# Tuning a minibinder against an SRPBCC family protein

The starting design is a 76-residue minibinder aimed at an SRPBCC family protein from Actinomycetes.

Target: MVRMASAIKMLIRGSAGTAVIAATVAALGKLRTTHLITVTRQTTAEPEHIWPLWEDVPARVRWDDGLDWIRLDEGPFALGATGHVKLKGQSAVRFEIIECDPMRRYTDRFFLPGGTFMDWEHTIEDRGDGTREVTFKVVVKGPTALVLTPIMKKILGGALPETVDRLVSLAEETAKAGRG

Starting binder: NKDDPNRVELDGNDGVSVDDEELDLIEEILEPLAPYFARQVAASESSGVSAAYRAELIALDNFVQDNLAYLRRSKQ

Predicted starting complex, target first:
Amino acid sequence: MVRMASAIKMLIRGSAGTAVIAATVAALGKLRTTHLITVTRQTTAEPEHIWPLWEDVPARVRWDDGLDWIRLDEGPFALGATGHVKLKGQSAVRFEIIECDPMRRYTDRFFLPGGTFMDWEHTIEDRGDGTREVTFKVVVKGPTALVLTPIMKKILGGALPETVDRLVSLAEETAKAGRG
Amino acid sequence: NKDDPNRVELDGNDGVSVDDEELDLIEEILEPLAPYFARQVAASESSGVSAAYRAELIALDNFVQDNLAYLRRSKQ
Repeated sequence: MVRMASAIKMLIRGSAGTAVIAATVAALGKLRTTHLITVTRQTTAEPEHIWPLWEDVPARVRWDDGLDWIRLDEGPFALGATGHVKLKGQSAVRFEIIECDPMRRYTDRFFLPGGTFMDWEHTIEDRGDGTREVTFKVVVKGPTALVLTPIMKKILGGALPETVDRLVSLAEETAKAGRG
Repeated sequence: NKDDPNRVELDGNDGVSVDDEELDLIEEILEPLAPYFARQVAASESSGVSAAYRAELIALDNFVQDNLAYLRRSKQ
């Protein structure tokens, strides 16, 4: 393992080796969609208390500590809406709502350098027992996808479960306040 | 445990692990790309390339810089 890693590092440091590896990584990232992470949480909150937390796009900073800011630029929160997001420690990027079925699911597509996109799929599914599952699923595809994959898995593996927990907790708190 | 409604899946598994060797490899790939994209951005100021092309070079330069910074911080 250590010898193989050292050999790979030596190949990368060569100019020609760097170009070949970069081109191969880019081509492989374009061939198929790569799954990064899926986080699922059960909640007693009803969809009418979950969905508004996604729909109020600028207010997402209340439950998503990874954001500096996020905003819609064009259109209401619906299929085809566009906007920008600034994650902490990164440059701002554009996104589009490419799927939106109110109270059930929506997907943000983030446009990353090199023609790569990262899709964040969100669902609310009824469990049939008075609870719902909320799911965040993140995938990536494109020339920079394979460079991003281990980096984003580390970032999201550390942060996304807690983010979804905060979303669910806020939805449940809102539901309780509405009842009484 | 796929019956557990409170789960995290990386690569379709419930486990959460990123190999440090994978992160080191990504850093090694990005290190030579940093000066490359910096040179391409600088050259684009005088080369007559389109605004869209120059914007993409800047975005790739930022991508490399941002991810190198993250990788270096993550070792502290």

The binder's strand, R7 to L10, pairs with a target strand at T38 and T40. Its first helix lies against the target's helical V147, P150 and I151, and reaches I8 and I12. Its second helix covers the target's P113, L148 and I151.

All structures here are modeled, and every effect on binding is a prediction drawn from them. Each design makes substitutions in the reference, the best binder so far.

## 1. I26T

Suppose I26T is introduced: what happens to binding? It likely improves. In the first helix, threonine keeps isoleucine's contacts with the target's V147, P150 and I151, while binder I29 shifts from target I21 to V25. A smaller side chain may let the helix settle more comfortably. This design becomes the reference.

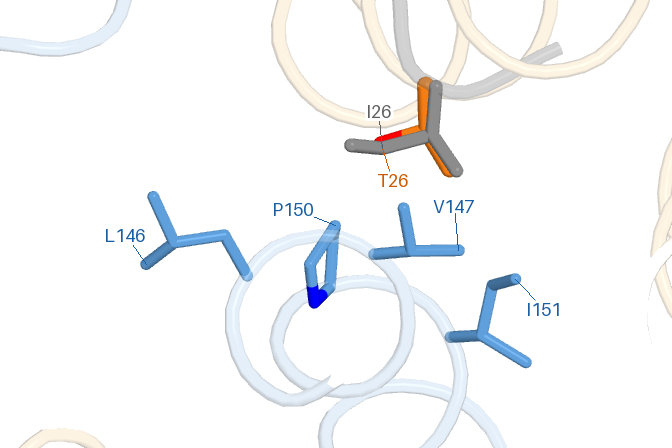
I26T beside the target's V147, P150 and I151, with the old side chain gray, the new one orange and target residues blue. These views use one predicted model apiece and draw its polar contacts as dashes; the text counts only contacts that most of the models share.

## 2. E56R/L71H

What's the verdict on E56R/L71H? Very unfavorable, with far weaker predicted binding. In the second helix, E56 hydrogen-bonds to the target's G114 backbone and L71 rests on its I151. The design reverses one charge and makes a hydrophobic contact polar, but no reliable bound structure emerges to show which matters.

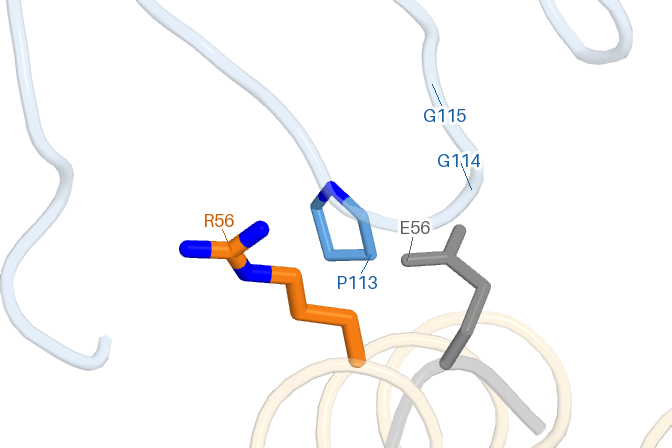
E56R near the target's P113, G114 and G115.

## 3. L23W/L60I

Does L23W/L60I retain less affinity than the reference? Yes, far less is predicted. L23 in the first helix meets the target's P150 and K154, and L60 in the second meets its P113. Tryptophan's bulk or isoleucine's branching near the backbone could disturb these fits, though the model cannot place this binder with confidence.

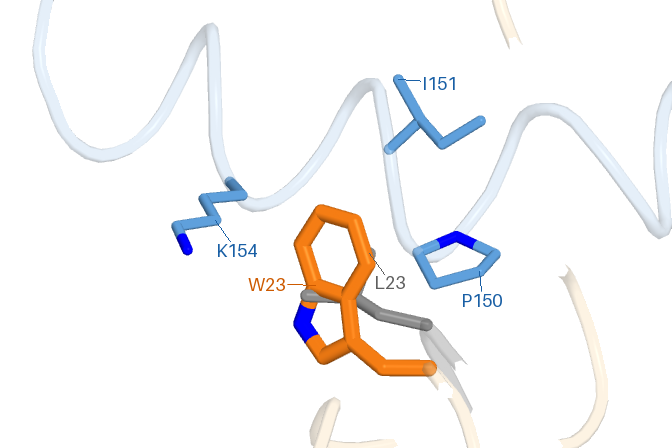
L23W by the target's P150, I151 and K154.

## 4. G12T/F63M

Is the binder worse after G12T/F63M? Yes, it is predicted to bind much worse. Loop residue G12 loses its backbone hydrogen bond to the target's H35, and threonine only grazes target K153. In the second helix, M63 keeps the target's P113, T144 and L148 but loses V147. Either glycine's flexibility or phenylalanine's broad ring may be missed.

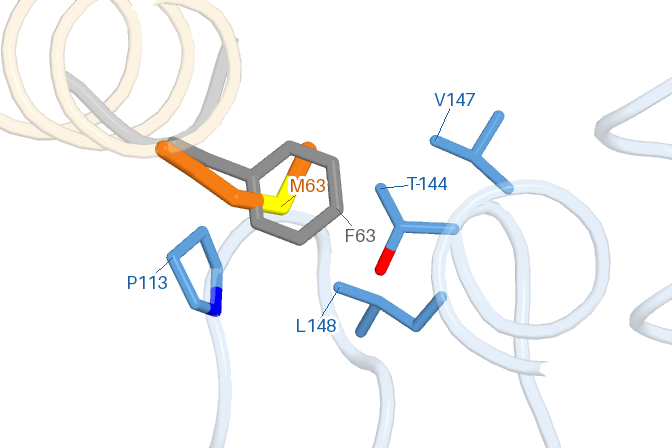
F63M among the target's P113, T144, V147 and L148.

## 5. L25I/F63N

Can I make L25I/F63N without losing binding? No, binding likely drops sharply. L25 in the first helix touches the target's A5 and K9, while F63 fills a largely hydrophobic patch. Small, polar asparagine seems ill suited to that patch, but the new pose is uncertain and isoleucine may contribute too.

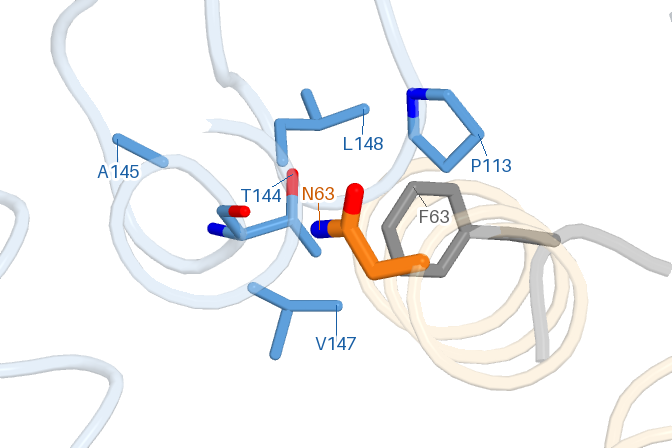
F63N laid onto the earlier design's pose, near the target's P113, V147 and L148.

## 6. L23Y/L25K

What consequence does L23Y/L25K have? Predicted binding becomes far weaker. Two contacting leucines give way to a larger ring near the target's P150 and a positive charge near its K9. Crowding and repulsion are both plausible, with no dependable model of the complex to decide between them.

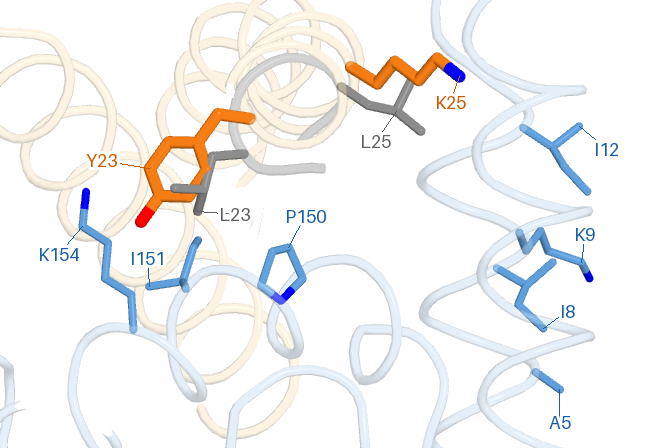
L23Y/L25K with the target's A5, K9, P150 and K154.

## 7. Y36E/L60I

What would happen with Y36E/L60I? Binding would probably weaken greatly, and no convincing pose is found. Y36 in the first helix lies on the target's T18 and A19, a surface that charged glutamate may cover poorly. L60I, beside target P113, again has company, so its own cost is unknown.

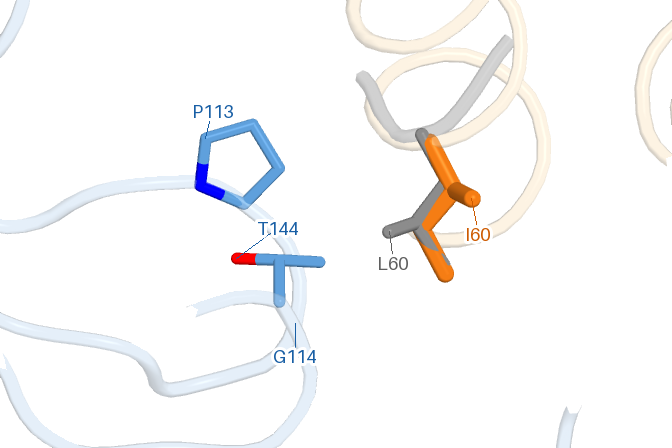
L60I near the target's P113, G114 and T144.

## 8. L60Y/L71I

How does L60Y/L71I fare? Poorly, with much weaker predicted binding. Y60 keeps the target's P113 and adds packing and a backbone hydrogen bond at its G114, while I71 still meets its I151. However, binder T26, I29 and Y36 lose target P150, V25 and T18, respectively. The local gain may come at the expense of the first helix's fit.

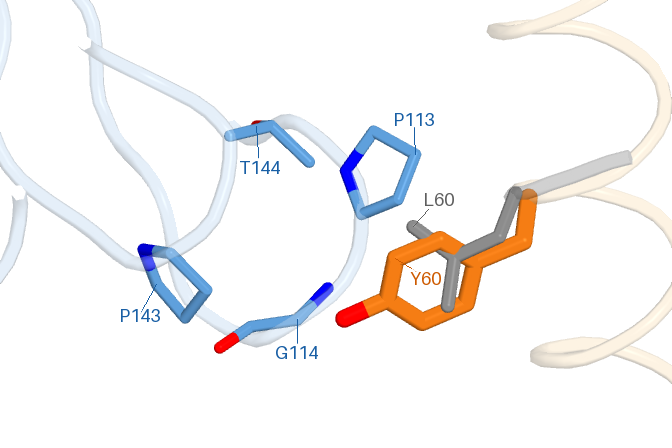
L60Y beside the target's P113, G114 and T144.

## 9. E22F

Does E22F leave less affinity than the reference has? Yes, much less in the prediction. E22 in the first helix only brushes the target's P150. Phenylalanine reaches the target's M1 instead, while binder I29 loses target I8 and V25. The ring may draw the helix away from more useful packing.

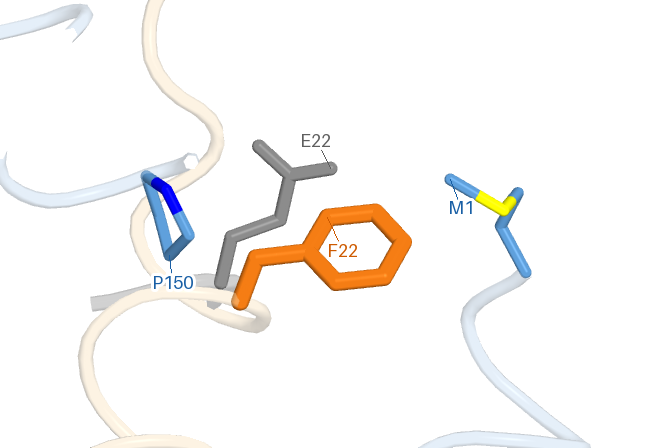
E22F with the target's M1 and P150.

## 10. L23M/L25F

Does L23M/L25F make a worse binder? Yes, it is expected to bind worse. M23 keeps the target's P150 but loses K154, and F25 trades the target's A5 for I12 while keeping K9. Binder D11 also loses its salt bridge to target K153. Hydrophobicity alone seems insufficient here, and shape probably matters too.

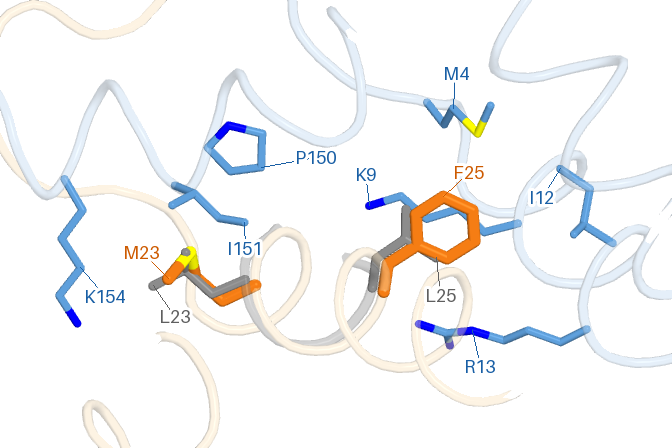
L23M/L25F near the target's K9, I12, P150 and K154.

## 11. T26A/N67Q

Can I introduce T26A/N67Q and keep binding? Yes, modeled binding improves. Alanine touches the target's V147, P150 and I151 only lightly, while binder I29, E22 and L23 gain packing on those residues, respectively. In the second helix, the longer Q67 keeps target I151 and adds a hydrogen bond to target Q90. Either substitution could help, and both enter the reference.

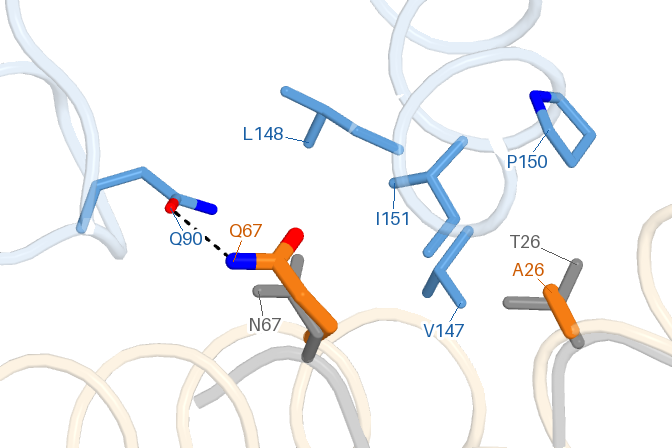
T26A/N67Q with the target's Q90, V147, P150 and I151.

## 12. D11G/D20E

What does D11G/D20E do to binding? Predicted binding becomes stronger. In the reference, loop residue D11 makes only faint contact. Glycine forms backbone hydrogen bonds with the target's L36 and K153, perhaps because its flexibility lets the strand pairing extend. Position 20 has no steady target contact before or after, which points toward glycine without isolating it. Both are carried forward.

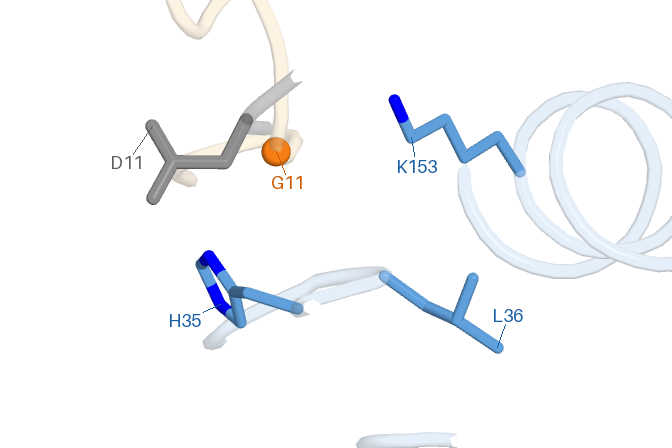
D11G beside the target's H35, L36 and K153.

## 13. A26T

Suppose A26T restores the threonine: what follows? Binding probably weakens. Threonine adds the target's I151 to alanine's V147 contact, but binder I29 loses V147 as F63 regains it. This lone substitution suggests that a small residue at 26 leaves the neighboring helix surface room to fit.

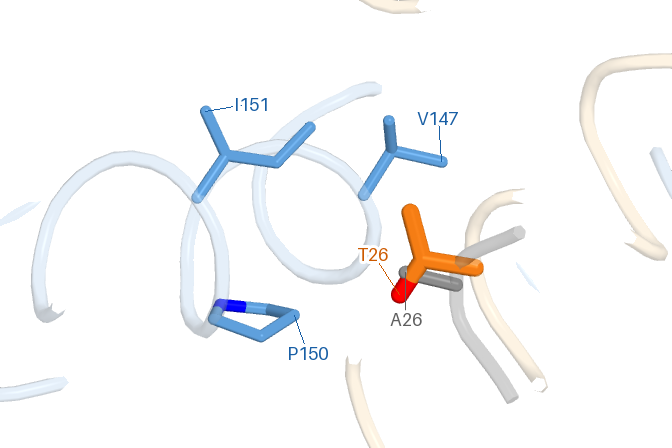
A26T against the target's V147, P150 and I151.

## 14. L10I/P32H

What's the verdict on L10I/P32H? Neutral, with predicted binding about unchanged. In the strand, I10 keeps leucine's contacts with the target's I37 and K153. In the first helix, P32 skims target T18, whereas histidine meets target I12. Binder G12 gains a hydrogen bond to target H35 as G11 loses one to target K153, a possibly even trade. The reference stays.

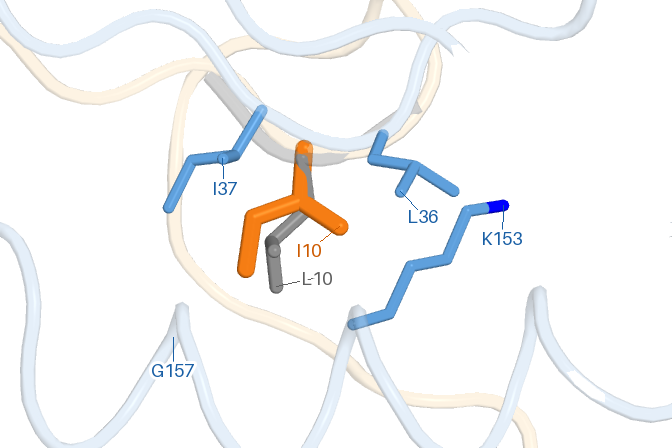
L10I near the target's L36, I37 and K153.

## 15. L10I/A26T

Does L10I/A26T retain less affinity than the reference? Yes, it is predicted to retain less. I10 again holds the target's I37 and K153. T26 meets the target's V147, P150 and I151, but binder I29 loses V147 and L25 loses target I8. Threonine is the likelier cause, since it also lowers predicted binding alone.

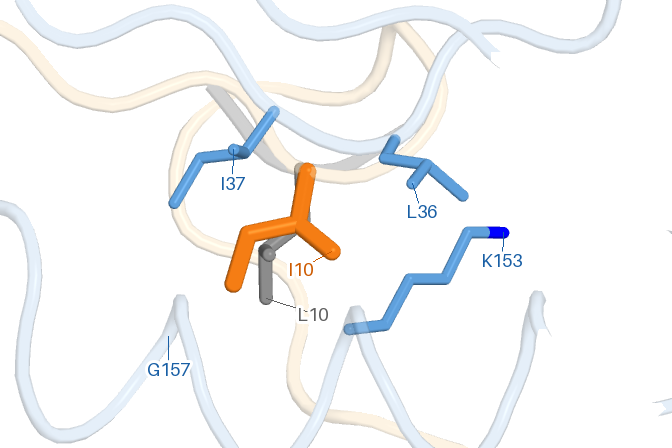
L10I with the target's I37, K153 and G157.

## 16. R72Y

Is the binder worse after R72Y? No, it is expected to bind about the same. Neither arginine nor tyrosine at this second-helix position steadily touches the target, which probably explains the indifference. The substitution is not kept.

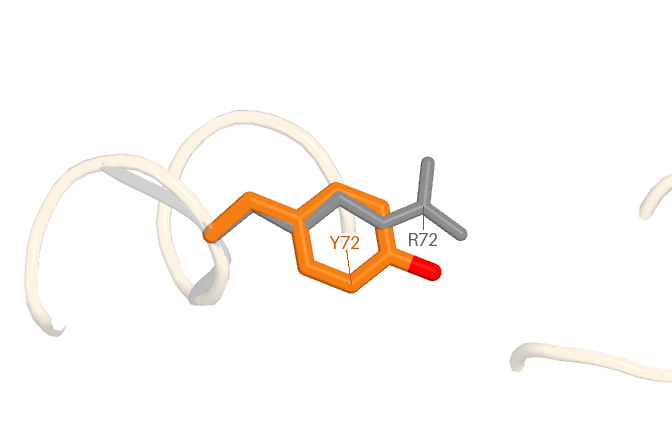
R72Y, with no target residue close enough to draw.

## 17. P32H/R72Y

Can I combine P32H/R72Y without losing binding? Yes, predicted binding holds roughly steady. H32 exchanges proline's light touch on the target's T18 for packing on I12, which binder E28 also meets. Y72 has no steady target contact. The added packing appears to matter little, and the reference is unchanged.

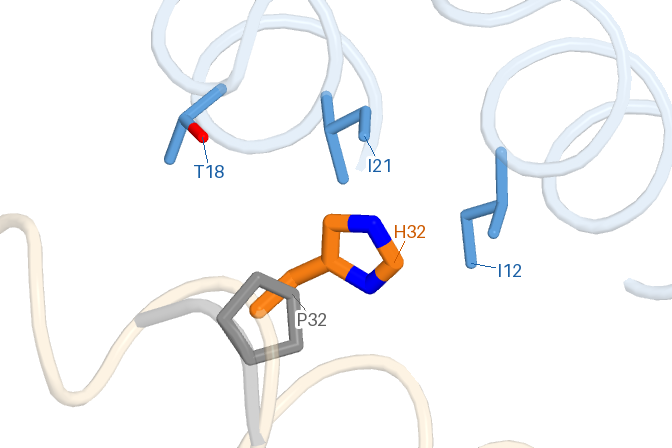
P32H near the target's I12, T18 and I21.

## The best design and what the target wants

Design 12 is the best overall, differing from the start by D11G/D20E/I26A/N67Q. It has a confidently modeled interface and far better predicted binding.

Final binder: NKDDPNRVELGGNDGVSVDEEELDLAEEILEPLAPYFARQVAASESSGVSAAYRAELIALDNFVQDQLAYLRRSKQ

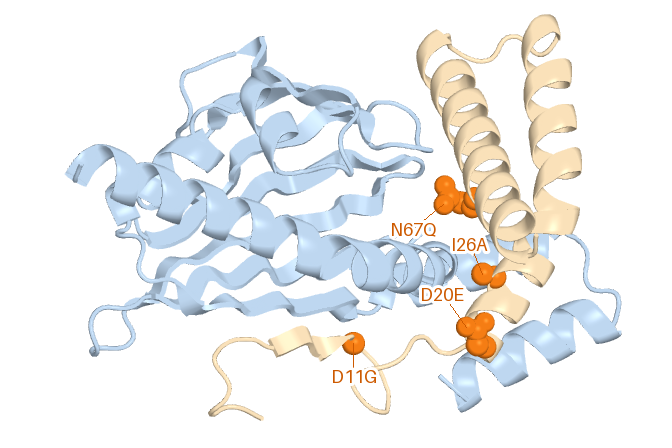
The final complex, with the target pale blue, the binder pale orange and side chains differing from the start as orange spheres.

The predictions favor a binder strand paired along the target's L36 to T40, with R7 salt-bridged to target E133, aliphatic residues at binder positions 8 and 10, and glycines at 11 and 12.

In the first helix, they favor small alanine at 26 against the target's V147, surrounded by hydrophobic L23, L25, I29 and L30, with Y36 on target T18 and A19. In the second, L60, F63, Y70 and L71 cover the target's surface from P113 to I155. Polar E56, D66 and Q67 hydrogen-bond to the target's G114, S91 and Q90, respectively. Binder positions 32 and 72 tolerate the substitutions tried.

The predictions argue against a larger residue at binder position 26 or phenylalanine at 22. They also discourage aromatic rings at 23, 25 and 60, and polar or charged replacements at 25, 36, 63 and 71, although those substitutions come only in pairs. A new local contact is a poor guide when packing elsewhere is lost.